A nanobody against an FCB group N-acetyltransferase

The target is an N-acetyltransferase from the FCB group, possibly one domain of it: MVNHDIKLSEQDHKGRAYLEIDGQTRAEMTYSLAGSKLLIIDHTEVDESLQGQGVGRKLLDKVIELVRERKLKVLPLCPYAKAQFEKDENIQDVLRGK

The starting binder is a 121-residue nanobody: QVQLVESGGGLVQAGGSLRLSCAASGFTSDDLQTWWYRQAPGKEREWVAAIFTGIRETWYADSVKGRFTISRDNAKNTVYLQMNSLKPEDTAVYYCNVNALEGGGRRPDYWGQGTQVTVSA

Predicted complex (target, then binder):
Amino acid sequence: MVNHDIKLSEQDHKGRAYLEIDGQTRAEMTYSLAGSKLLIIDHTEVDESLQGQGVGRKLLDKVIELVRERKLKVLPLCPYAKAQFEKDENIQDVLRGK
Amino acid sequence: QVQLVESGGGLVQAGGSLRLSCAASGFTSDDLQTWWYRQAPGKEREWVAAIFTGIRETWYADSVKGRFTISRDNAKNTVYLQMNSLKPEDTAVYYCNVNALEGGGRRPDYWGQGTQVTVSA
């Protein structure tokens, strides 16, 4: 069962939110920090065996938590994240230009 | 095989200008992220500027905003860092870093060997 154990790692202004099972990354959302105010969501990947379980959204929620803590704005380049922001007005406040 | 060739460093008096180049080859994607970092003796490496060619956007560290400009010549696959109004505090080895965001997960970063910039008072 996939739960809420989404980890963060970050180095050199680049980072990821990820799910690790038995020492293996099984899902991740990568981001870049551009300047002091912008987080760019670059890529999302979820192992085939985990699809349909809301893992992608859990990754996104973890990234948004970080964005709100650091008072950043988000540019979602990856298609998954872009679609989530388009569908959910409750998270659109962190989009760049809002 | 990926190759990065940095050039353009040198010695300049405060207030002067230099243009650094980062020529990239061996990448299969045109959607590249190019970063400039610098490291002064005894200090941690710090980020300076970035250009993402896929979305045509650029960003700068606060310490260089208004003085440095990052740009790309698509025909030459070369990213430039134009450094104006240089200060002694800009003295450092400057590194370019490139990665591509096409395909699967994040690819390993590629680093140049660095080019020395020295700004005399």

Numbering runs sequentially along each chain, without an antibody scheme. The site spans strands and loops. At the start, binder Trp35, Trp47, Phe52 and Trp59 cover a patch including target Ser32, Ala34 and Ile40. Binder Gln33 hydrogen-bonds to target Asp42, while binder Asn97 and Asp109 engage target Lys14.

Every structure here is predicted, and every verdict on binding is computed from those structures, not measured. Each mutant is made from, and compared with, the best design so far, called the incumbent.

1. What happens if we change asparagine 99 to serine, in CDR3? The predicted effect is neutral, and the incumbent stays. The asparagine only grazes target Lys14, and the shorter serine makes no lasting contact, so there is apparently little to lose.

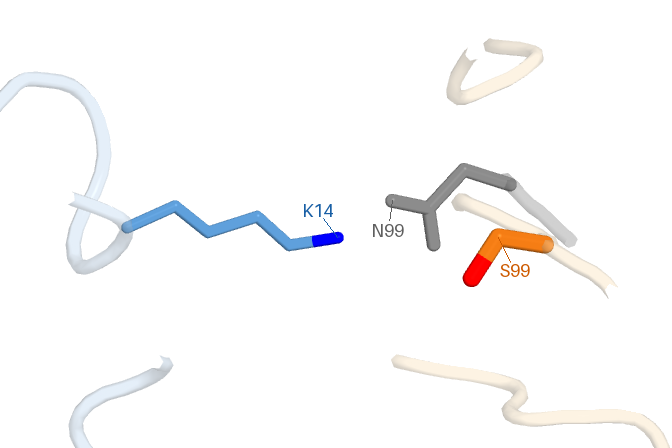
Asparagine 99 to serine near target Lys14, with the old side chain gray, the new one orange and target residues blue. These views use one predicted model apiece and draw its polar contacts as dashes; some don't hold up in repeat predictions, and the text doesn't count them.

2. Suppose we pair glutamine 33 to alanine, in CDR1, with asparagine 99 to aspartate? Affinity is expected to stay about level, so neither is kept. Asp99 forms a salt bridge with target Lys14, but Ala33 gives up the hydrogen bond to target Asp42, and binder Tyr37 loses its bond to the backbone of target Asp12. Gains and losses may cancel, though the pair cannot separate them.

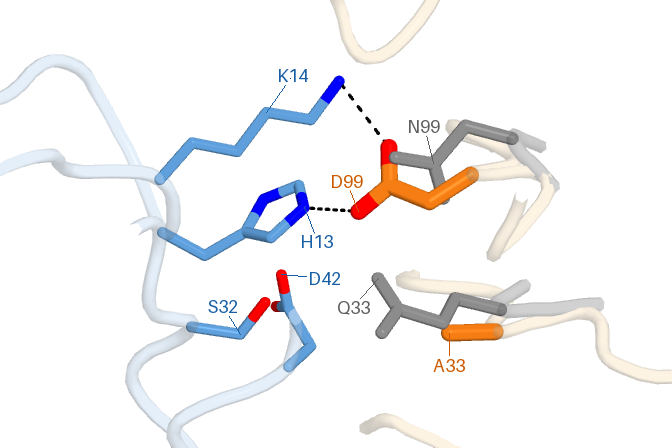
Glutamine 33 to alanine and asparagine 99 to aspartate, with target His13, Lys14, Ser32 and Asp42.

3. How does leucine 101 to phenylalanine, in CDR3, fare? This mutant is less likely to bind, by the model, and is set aside. The leucine rests against target Asp42, whereas the mutant has no reliable placement on the target. A larger, rigid ring may fit poorly beside that carboxylate.

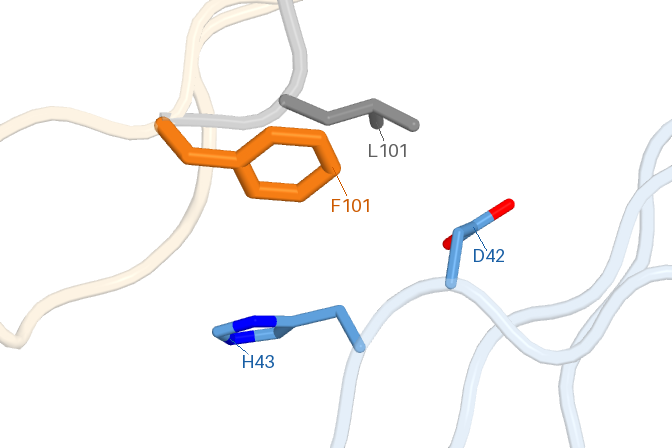
Leucine 101 to phenylalanine, with target Asp42 and His43.

4. What about phenylalanine 52 to tyrosine, in CDR2? It is expected to enhance affinity, and the mutant becomes the incumbent. The ring still lies against target Ile40 and now also meets Leu77, while the added hydroxyl hydrogen-bonds to target Ser32 and Asp42. Tyrosine seems to suit this border between greasy and polar surface.

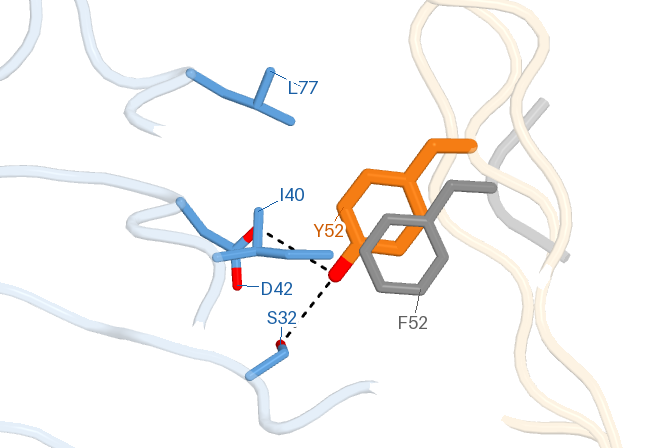
Phenylalanine 52 to tyrosine, with target Ser32, Ile40, Asp42 and Leu77.

5. What comes of glycine 105 to glutamate together with arginine 107 to leucine, both in CDR3? The predicted effect is negative, and both are dropped. Gly105 brushes target His43 and Glu45, Arg107 has no steady partner, and the mutant cannot be placed with confidence. Glutamate might repel Glu45 or strain the loop, but the leucine could also be responsible.

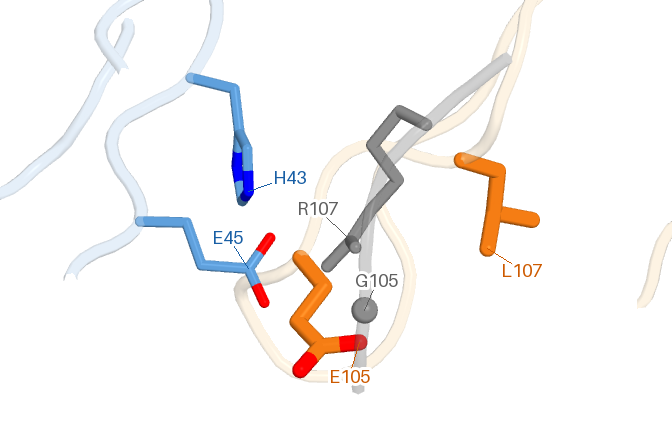
Glycine 105 to glutamate and arginine 107 to leucine, overlaid on the earlier pose, with target His43 and Glu45.

6. And asparagine 99 to aspartate by itself? The mutant is predicted to bind more weakly, so the incumbent stands. In this Tyr52 background, Asn99 already hydrogen-bonds to target Lys14, and aspartate replaces that bond with a salt bridge. The contacts do not explain the decline, but they show that adding a charge pair guarantees nothing.

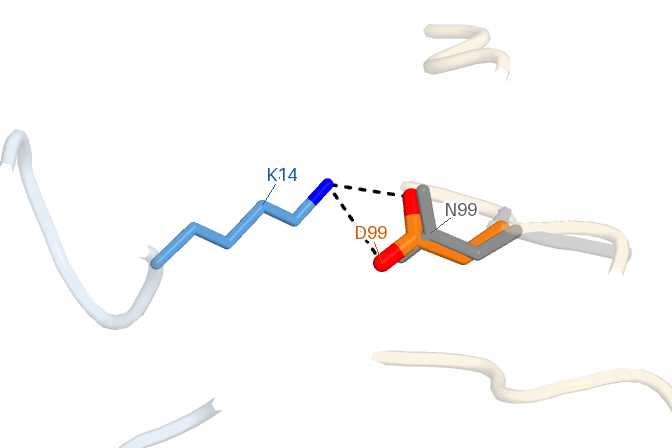
Asparagine 99 to aspartate, with target Lys14.

7. Does arginine 106 to tyrosine, in CDR3, make a difference? Hardly any, by the model, and it is not adopted. The arginine pairs with target Glu28 but sits near the like charge of target Arg16. With tyrosine the pose shifts: the new residue packs against target Asp42 and Leu77 and makes a backbone hydrogen bond with Asp42. Its loop gains bonds to target His43 and Thr44, while binder Asp109 loses its salt bridge to target Lys14. It looks like an even trade.

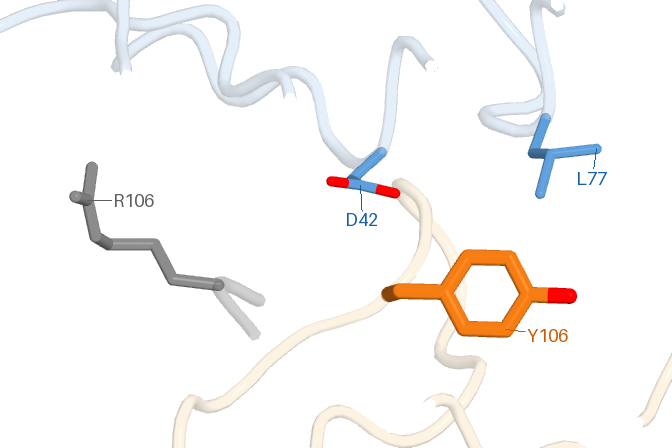
Arginine 106 to tyrosine, with the old binder overlaid on the new pose beside target Asp42 and Leu77.

8. What if we change asparagine 97 to lysine, in CDR3? This is expected to hurt badly, and we keep the asparagine. Asn97 hydrogen-bonds to target Lys14, and the mutant finds no dependable pose. Plausibly, a long, positive side chain both crowds and repels the target's lysine.

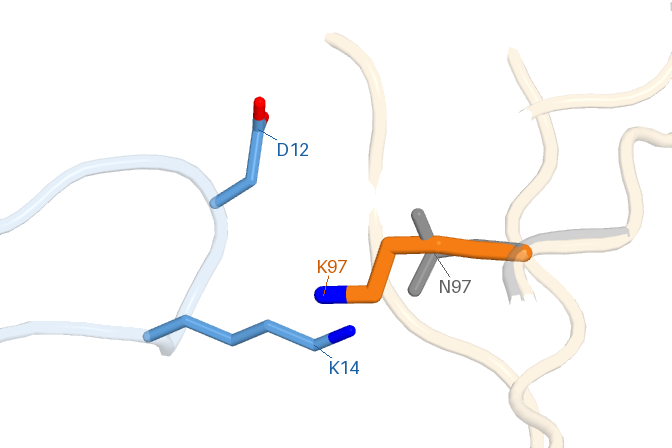
Asparagine 97 to lysine, overlaid on the earlier pose, with target Asp12 and Lys14.

9. Where does glutamine 33 to arginine take us? To a new incumbent, predicted to bind more tightly. The glutamine's hydrogen bond to target Asp42 gives way to a salt bridge plus a bond to that residue's backbone. Binder Trp35, Trp47 and Trp59 gain packing on target Leu33, Ala34 and Leu75, respectively, although binder Tyr52 loses its bond to target Ser32. Arginine's reach and multiple hydrogen-bond donors probably suit this acidic spot.

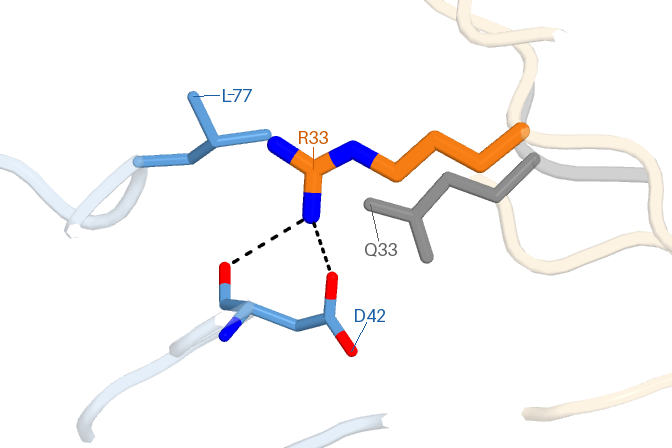
Glutamine 33 to arginine, with target Asp42 and Leu77.

10. What do we get from tyrosine 52 to phenylalanine combined with asparagine 99 to aspartate? The predicted effect is positive, and both are carried forward. The pose shifts, and Phe52 packs on target Ala34 and Ile40, giving up the tyrosine's contacts with Asp42 and Leu77. Asp99 forms a salt bridge with target Lys14, where Asn99 had lost steady contact. Binder Arg33 lets go of the target backbone, bonds to target Ser32 and comes near Lys14, a like charge. Perhaps Arg33 takes over the hydroxyl's job while Asp99 offsets the positive charge. Neither mutation can be credited alone, and trials 4 and 6 suggest that background matters.

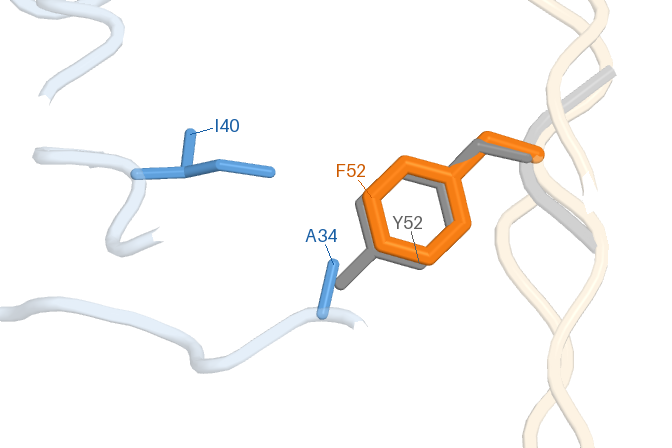
Tyrosine 52 to phenylalanine, with the old binder overlaid on the new pose beside target Ala34 and Ile40.

11. How about glycine 105 to serine with aspartate 109 to asparagine, both in CDR3? The pair is expected to reduce affinity sharply and is discarded. Where glycine only skims target Asp42 and His43, Ser105 hydrogen-bonds to target Arg16 and Glu28. But Asn109 keeps just a faint contact with target Lys14, binder Arg106 leaves target His43, and binder Trp59 leaves target Gly35. The new bonds may come at the price of a displaced loop, and the lost negative charge may matter too.

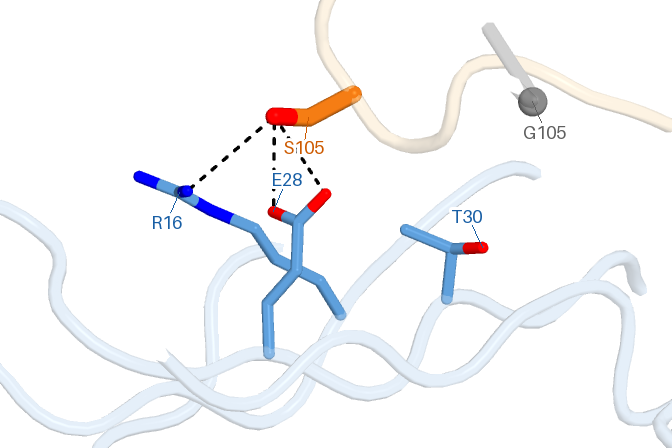
Glycine 105 to serine, with the old binder overlaid on the new pose beside target Arg16, Glu28 and Thr30.

12. What follows from arginine 33 to lysine plus arginine 106 to tyrosine? This mutant is far less likely to bind, by the model, so both arginines stay. Lys33 keeps the salt bridge to target Asp42 but not the bond to Ser32. Tyr106 trades salt bridges with target Glu28 and Glu45 for packing on Thr25 and Glu28 and a bond to the Thr25 backbone. The pose moves, and binder Trp35, Trp59 and Trp111 each lose a contact, which new salt bridges elsewhere apparently cannot repay. Tyr106 was tolerated in another background, so blame remains uncertain.

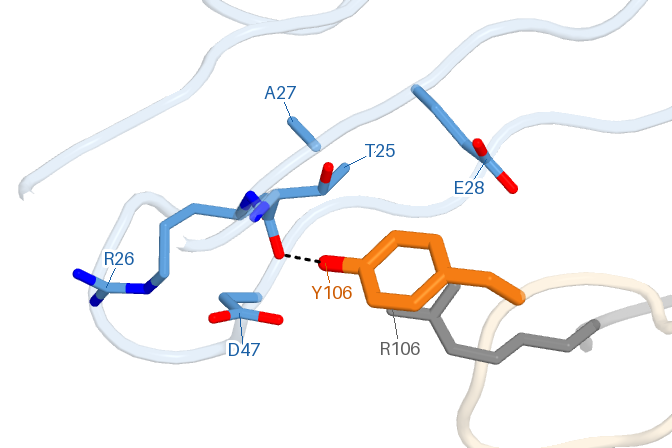
Arginine 106 to tyrosine, with the old binder overlaid on the new pose beside target Thr25, Arg26, Ala27, Glu28 and Asp47.

13. What does arginine 33 to glycine do alone? The predicted effect is strongly negative, and the incumbent holds. Glycine has no side chain to reach target Ser32 or Asp42, and no convincing pose emerges. Alanine was tolerated in trial 2, so either this pose depends more on position 33, or glycine also loosens CDR1.

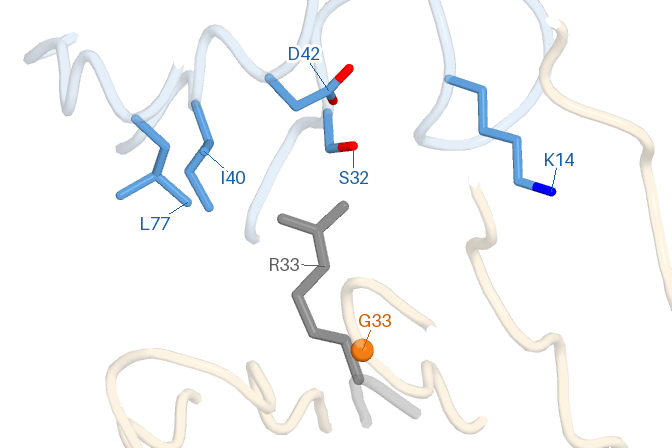
Arginine 33 to glycine, with target Lys14, Ser32, Ile40, Asp42 and Leu77.

14. And if we change glycine 104 to aspartate, in CDR3? It is expected to help, and this mutant takes over as the incumbent. The glycine's backbone hydrogen-bonds to target His43, whereas the aspartate makes only glancing contact there. The contacts leave the gain unexplained; an effect on loop shape is one guess.

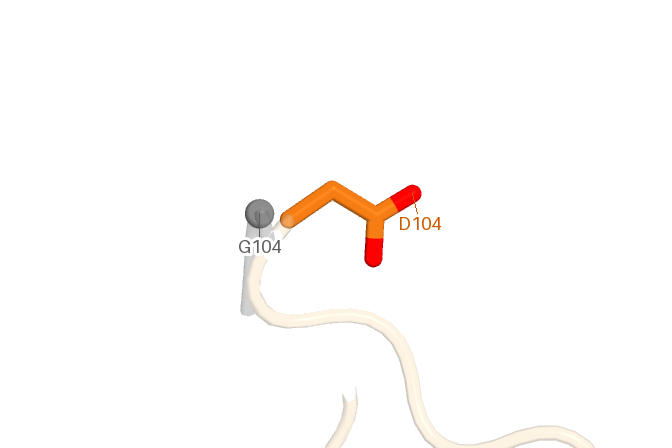
Glycine 104 to aspartate, with no target residue close enough to be drawn.

15. What about its neighbor, glycine 105 to alanine? The mutant is predicted to bind much more weakly and is not kept. Both residues just brush target Asp42 and His43, and the one contact lost is between binder Ile55 and target Leu75. That seems too little for so large a drop. Since every mutant replacing Gly105 fares worse, the loop may need a backbone shape that glycine adopts most easily.

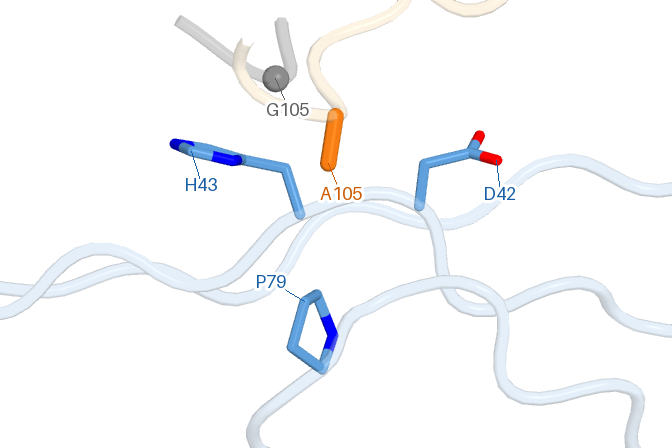
Glycine 105 to alanine, with target Asp42, His43 and Pro79.

16. What happens with tryptophan 35 to phenylalanine, in CDR1, alongside arginine 106 to glycine? Together they are expected to reduce affinity greatly, leaving the incumbent in place. Trp35 packs on target His13 and Ser32 and hydrogen-bonds to the Leu33 backbone, which phenylalanine's ring cannot do. Arg106 lies against target His43 and pairs with Glu45, neither of which a glycine can replace with a side chain. The mutant has no trustworthy pose, and either loss could be the cause.

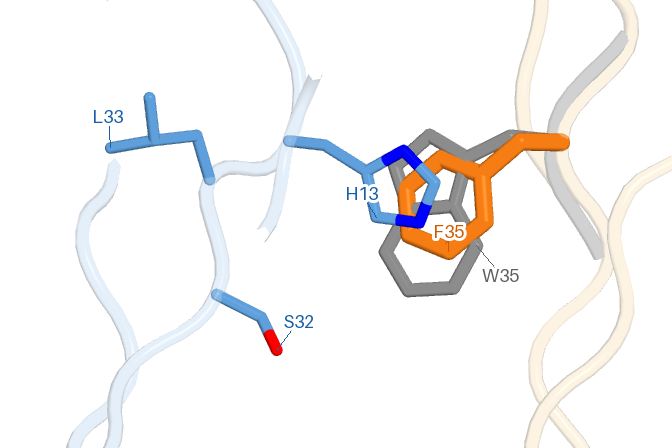
Tryptophan 35 to phenylalanine, overlaid on the earlier pose, with target His13, Ser32 and Leu33.

The best design overall is the mutant from trial 14, which differs from the start by Arg33, Asp99 and Asp104. Its modelled interface is confident, and it is far more likely to bind, by the model, than the starting nanobody.

Its sequence is: QVQLVESGGGLVQAGGSLRLSCAASGFTSDDLRTWWYRQAPGKEREWVAAIFTGIRETWYADSVKGRFTISRDNAKNTVYLQMNSLKPEDTAVYYCNVDALEGDGRRPDYWGQGTQVTVSA

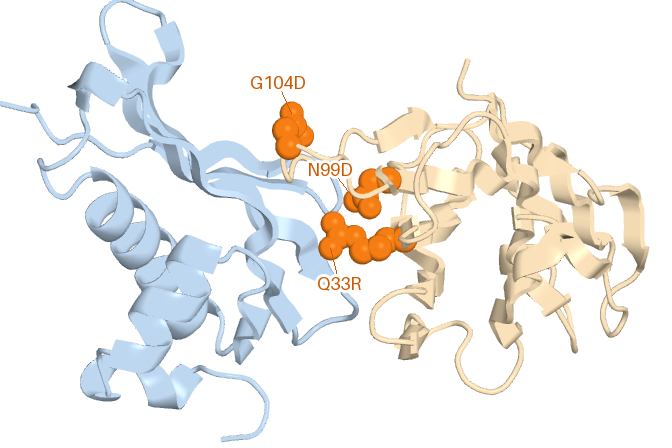
The whole final complex, with the target pale blue, the binder pale orange and side chains that differ from the start as orange spheres.

What, then, does this target want? The predictions favor a hydrophobic, largely aromatic core: binder Trp35 on target His13 and Ser32, with Trp47, Phe52, Ile55 and Trp59 covering target Ala34, Gly35, Ile40 and Leu75. Framework Tyr37, Arg45 and Trp111 hold the loop at target Asp12 and His13.

Around that core they favor matched charges: binder Arg33 reaching target Asp42 and Ser32, binder Arg106 at target Glu45, and binder Glu57 at target Arg96. Near target Lys14 they favor a neutral, polar Asn97 and acidic residues at binder 99 and 109, though Asp99 comes out ahead only alongside Arg33 and Phe52. Aspartate is also preferred at 104, for unclear reasons.

They argue against lysine at binder 97, phenylalanine at 101, glycine at 33 and replacing Gly105. Changes to Trp35, Arg106 or Asp109 call for caution, although the evidence against them comes only from paired mutations.